# A nanobody at the surface of a PilN domain

The surface that this nanobody covers on its target, a PilN domain-containing protein from Enterobacterales, is largely hydrophobic. Strands supply L3, L6, L14 and L16, and a helix supplies F29, R32 and L33. A loop runs from M36 to P40, with W63 nearby.

Target sequence: MWLTALDSDATNGLRLRGLSRSPAAITQFERRLAGMPALPRLRLAEVTQRDDGLYSFHLAAQWGRDG

Starting nanobody: QVKLQQSGGGLVQPGGSLRLSCAASESVSNILSMGWYRQAPGNQRELVATIIHGGGTYYADSVKGRFTISRDNAKNTVYLQMNNLEPGDTAVYYCNLLYVSPAASLYDYWGQGTQVTVSS

Numbering is sequential along each chain, without an antibody scheme, and every replacement is in the binder. No experiment backs these structures or outcomes; all are computed predictions.

Initially, the binder's CDR1 lies against target L6 and L39. CDR2 reaches from target L6 and S8 to A38 and W63, while CDR3 covers the target's N-terminus and helix. Each variant is built on, and compared with, the current lead, the best design up to that point.

## CDR2 and the target's loops

The I31M/Y58I/L98Y/A104T variant is predicted to bind more weakly than the starting design. Binder T104 adds contact with target W2 and a backbone hydrogen bond to R32, but I58 gives up the tyrosine's contact with target W63. The bulky Y98 trades target L39 for P37 and A38, while binder L47 and T50 lose their hold on A38. M31, like the isoleucine, only grazes target L6. The losses may outweigh the gains, though no single replacement can be blamed.

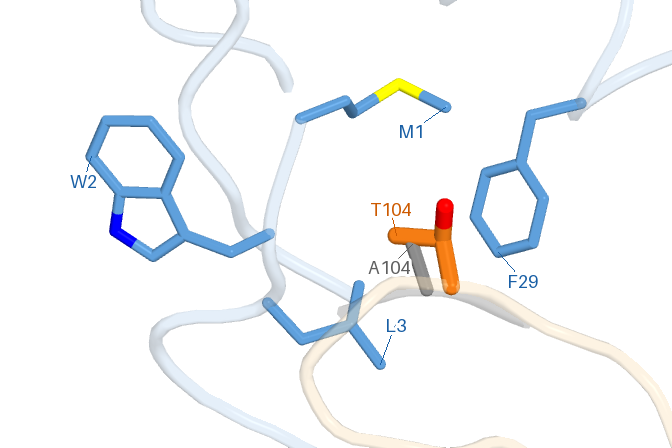
A104T beside target M1, W2, L3 and F29, with the old side chain gray, the new one orange and target residues blue. In every panel, a dashed line is a polar contact in that particular model; a bond that most other predictions lack is treated as absent in the text.

G56S/Y58R is expected to render the binder more potent at binding the target. Binder R58 keeps the contact with target W63, S56 now brushes that residue, and binder L32 gains target L16. Arginine can lay its positive, flat end over a tryptophan ring, which might help here. Both replacements enter the current lead.

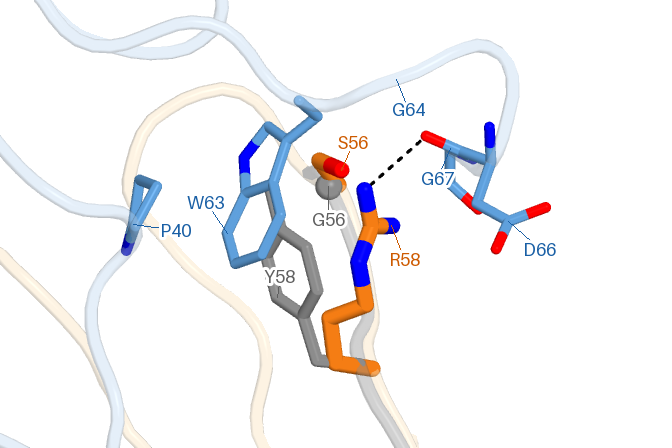
Y58R and G56S near target P40, W63 and D66.

The model estimates that T50M/H53R diminishes binding. Methionine has no hydroxyl, so binder position 50 loses its hydrogen bond to the backbone of target A38 and reaches W63 and G64 instead. Binder R53 keeps target L6 but exchanges D7 and L14 for S8. Binder L32 also slips from target L16 and L39 to L14, and I52 leaves P40. Fresh contacts elsewhere apparently do not compensate, and the lead stands.

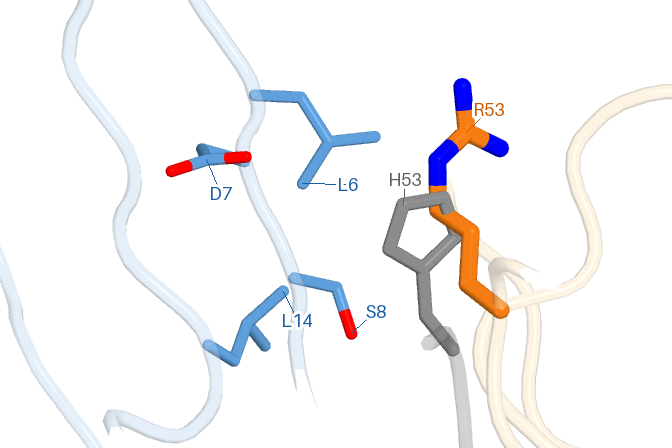
H53R beside target L6, D7, S8 and L14.

For N30Q/G54F/R58G/P102D, the prediction is strongly unfavorable. The model cannot place this variant reliably, so only the old contacts offer clues. Binder N30 lay against target L6, R58 against W63, and P102 made a backbone hydrogen bond with L3. Glycine removes the side chain facing W63, and phenylalanine may crowd the space that binder G54 occupies near target S8.

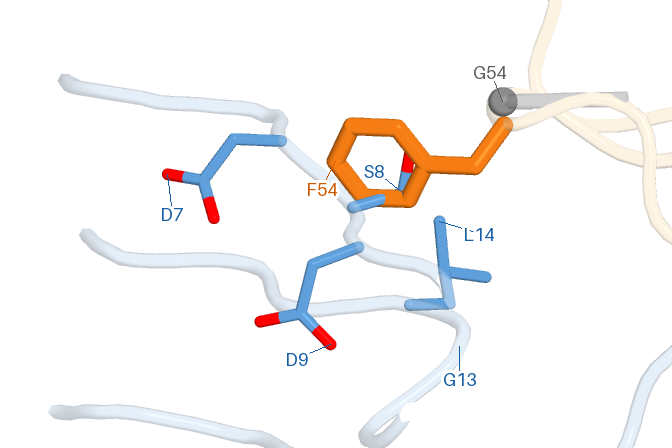
G54F near target D7, S8 and D9, with the variant laid onto the earlier design's pose.

The R58Y/L98T variant is expected to bind far more weakly than the current lead. The restored binder Y58 still contacts target W63. T98 keeps target M36 but loses L39, and binder L32 loses L16, despite small gains elsewhere. A short, polar threonine may suit this hydrophobic spot poorly, although its effect is mixed with the loss of arginine.

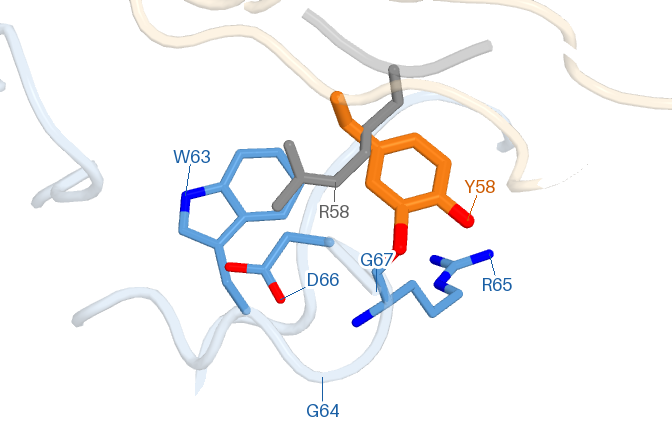
R58Y beside target W63, G64, R65 and D66.

## CDR3, the target's helix and the interface rim

V100Y/P102M/A104G/L106I is predicted to leave the binder less potent at binding. Binder Y100 exchanges target F29 for L6, and G104, without alanine's methyl group, only skims target M1, L3 and F29. I106 trades target R32 for M36, while binder N30 and H53 lose L6 and L14, respectively. M102 preserves the backbone hydrogen bond to target L3, so that bond does not require proline. Looser packing around target F29 is one plausible cost.

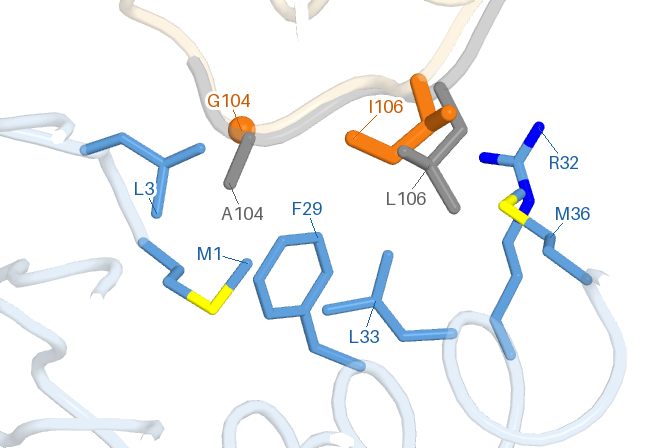
L106I and A104G among target M1, L3, F29, R32, L33 and M36.

By the model's estimate, S56G/R58K leaves binding about the same. Binder K58 lies against target W63 as arginine did, and G56 makes only glancing contact with target N12 and W63. This suggests that the serine is dispensable and that either long, positive side chain serves at 58. The lead retains S56 and R58.

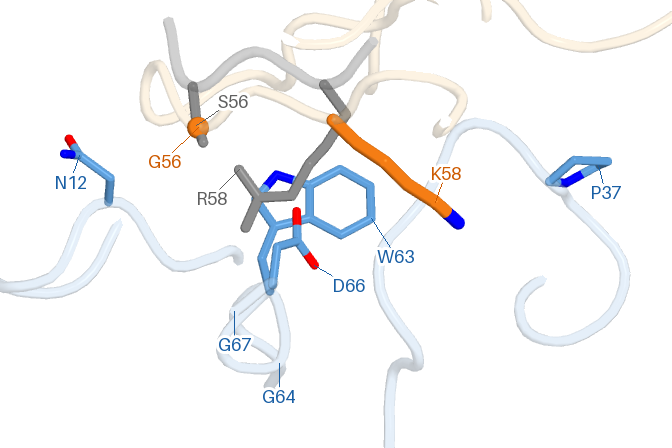
R58K and S56G near target N12, W63 and D66.

For A103G, the computed effect is neutral. With or without its methyl group, this binder residue only brushes target M1 and W2, so there seems to be little packing to lose. A103 stays.

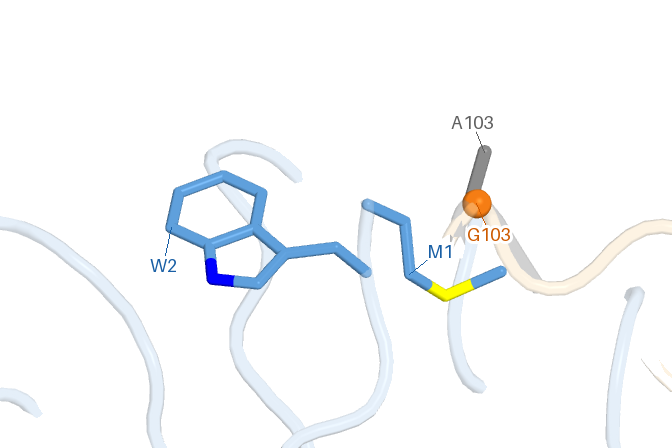
A103G beside target M1 and W2.

The D108E variant is predicted to bind more strongly than the current lead. Binder D108 had no lasting target contact, whereas glutamate, one methylene longer, just reaches target M36. Binder L106 also gains M36 while losing F29. The charge is unchanged, so reach or a local adjustment may be responsible, though such small contact changes explain little. E108 is carried forward.

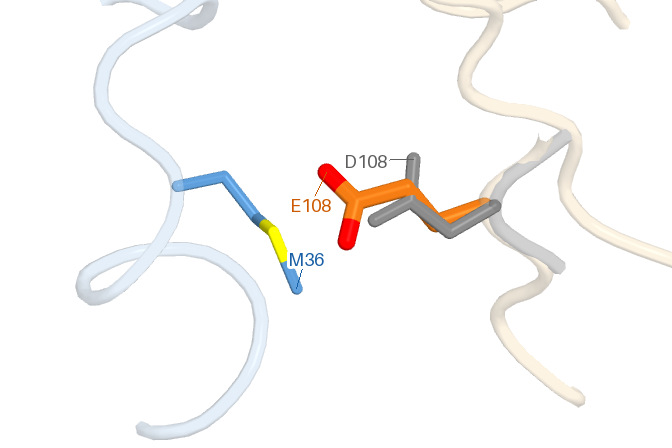
D108E beside target M36.

G54A/S56T/V100G/L106F is expected to make the binder much less potent at binding. No dependable pose emerges. In the lead, binder V100 covers target L3 and F29, and L106 rests against R32, L33 and M36. Glycine could leave a gap at the first site, and phenylalanine could overfill the second. Positions 54 and 56, which lightly touched target S8 and W63, also grow, so the cause remains open.

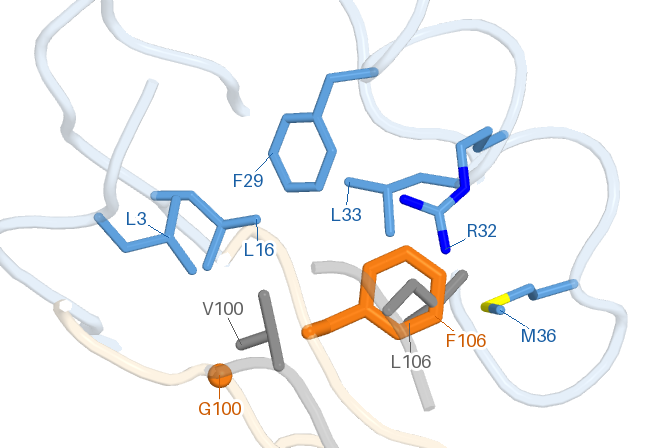
L106F and V100G near target L3, F29, R32, L33 and M36.

The model finds essentially no change in binding with S101T. Either residue makes only marginal contact with target L3. Binder H53 gains a hydrogen bond to target S8 without an evident benefit, a reminder that an extra bond need not improve a design. S101 remains in the lead.

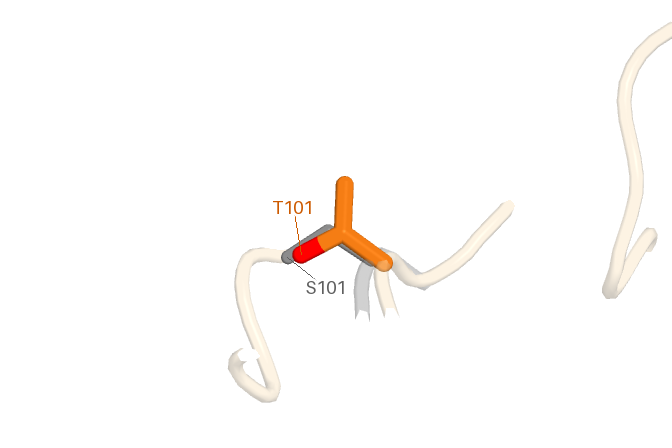
S101T, with no target residue close enough to be drawn.

For I52M/L106S, the forecast is strongly unfavorable, and the variant cannot be positioned with confidence. Binder I52 sat against target P40 and W63, and L106 against R32, L33 and M36. Methionine remains hydrophobic but is more flexible, while serine removes most of a nonpolar side chain. Uncovering the helix is a reasonable suspect, though the pair is not separated.

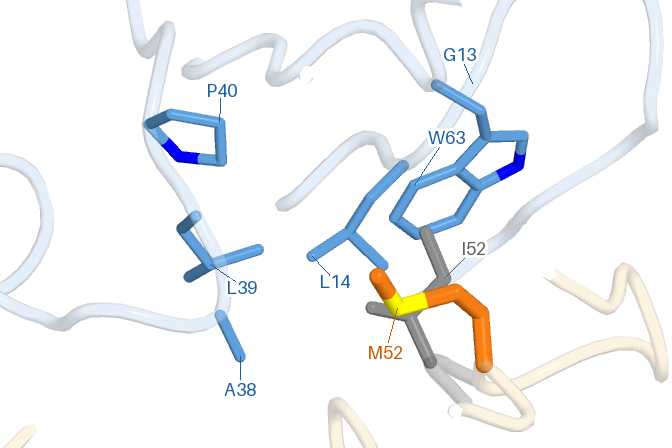
I52M near target L14, L39, P40 and W63.

## CDR1, the base of CDR3 and the M36–L39 loop

The L32R/S33P/R58L/P102L variant is expected to bind far more weakly, and it too has no reliable pose. Binder L32 nestled among target L6, L16 and L39, an unwelcoming place for arginine's charge. Proline constrains the binder backbone beside target A38 and L39. The other replacements alter the binder residues facing target W63 and L3, and may contribute.

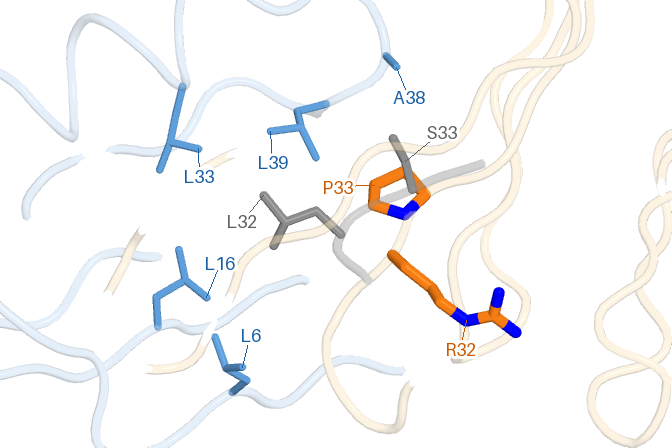
L32R and S33P near target L6, L16, A38 and L39.

N30I/S33R/L98E/L106A is predicted to render the binder far less potent at binding. The pose shifts, and binder L47 and T50 release target A38, which R33 now contacts. Binder E98 hydrogen-bonds to the A38 backbone but loses target L39, and A106 only skims the helix. I30 still meets target L6. Placing a charge against a nonpolar loop while thinning the helix contact probably costs more than the new interactions return.

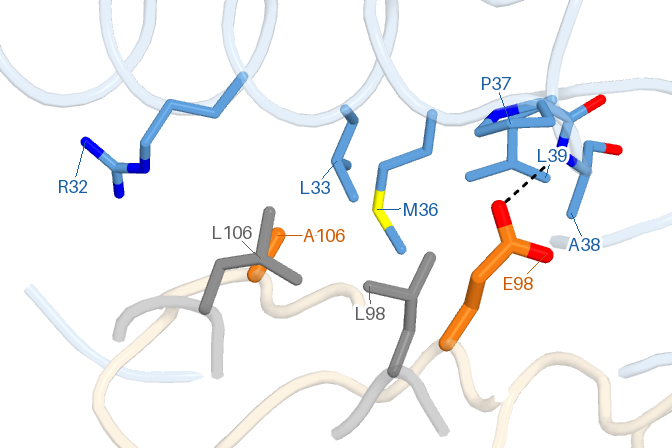
L98E and L106A near target R32, L33, M36, P37, A38 and L39.

The model estimates that L32N/T57Y/L98V/A103K sharply diminishes binding. Binder N32 holds none of the target leucines that L32 contacted, whereas V98 retains target M36 and L39. Binder Y57 and K103 stay peripheral, grazing target D66 and the N-terminus, respectively. Binder S33 replaces T50 in hydrogen-bonding to target A38, and H53 loses L6. The polar residue at 32 looks the likeliest liability, though it is not tested alone.

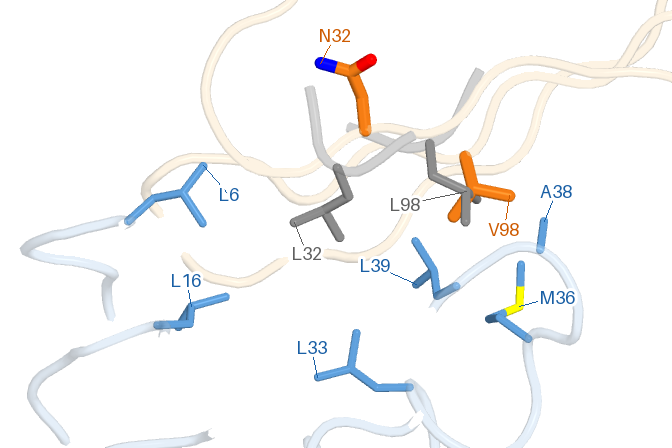
L98V and L32N near target L6, L16, M36 and L39.

For N96V/L98V/A103V/S105R, the prediction is favorable. Binder V96 meets target P37, where asparagine had no stable contact, and V98 adds P37 to M36 and L39. Binder Y37 also gains target P37, and S33 hydrogen-bonds to the A38 backbone, although T50 packs less against A38 and I52 loses P40. V103 only brushes the target's N-terminus, and R105 makes no lasting contact. A better nonpolar fit around target P37 may explain the gain. All four are kept, and V98's presence in the preceding variant shows how much context matters.

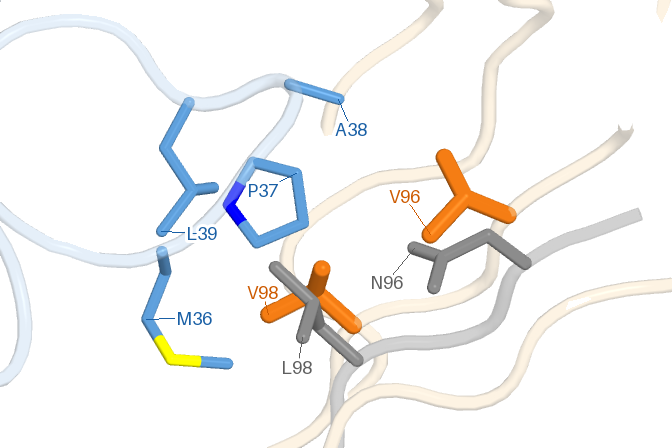
L98V and N96V beside target M36, P37, A38 and L39.

## What this target wants from a binder

The best design carries G56S/Y58R/N96V/L98V/A103V/S105R/D108E. It is predicted to bind far better than the starting nanobody, with moderate confidence in the modelled interface.

Final sequence: QVKLQQSGGGLVQPGGSLRLSCAASESVSNILSMGWYRQAPGNQRELVATIIHGGSTRYADSVKGRFTISRDNAKNTVYLQMNNLEPGDTAVYYCVLVYVSPVARLYEYWGQGTQVTVSS

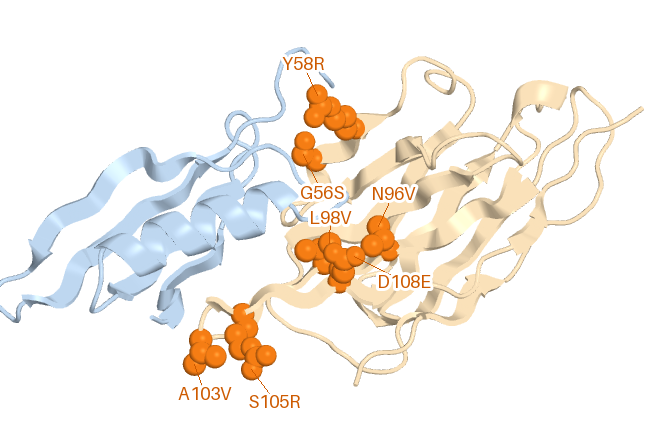
The whole final complex, with the target pale blue, the binder pale orange and side chains that differ from the start as orange spheres.

The predictions favor moderately sized, nonpolar side chains over the target's hydrophobic surface. Binder L32 covers target L6 and L39, V96 and V98 fit the loop around P37, and V100, A104 and L106 cover L3 and the helix. Most of these preferences are inferred from combined replacements.

Polar groups appear useful where they have a specific partner. Binder S33, Y37 and T50 hydrogen-bond to the backbone of target A38, and the backbone at binder 102 pairs with target L3. Arginine or lysine at 58 suits target W63 alongside I52, H53 lies against target L6 and D7, and glutamate is preferred to aspartate at 108 near target M36. Binder positions 101 and 103 tolerate small changes.

The predictions argue against polar or charged residues at binder 32 and 98, against shrinking 100, 104 or 106, and against adding bulk at 54, 98, 100 or 106.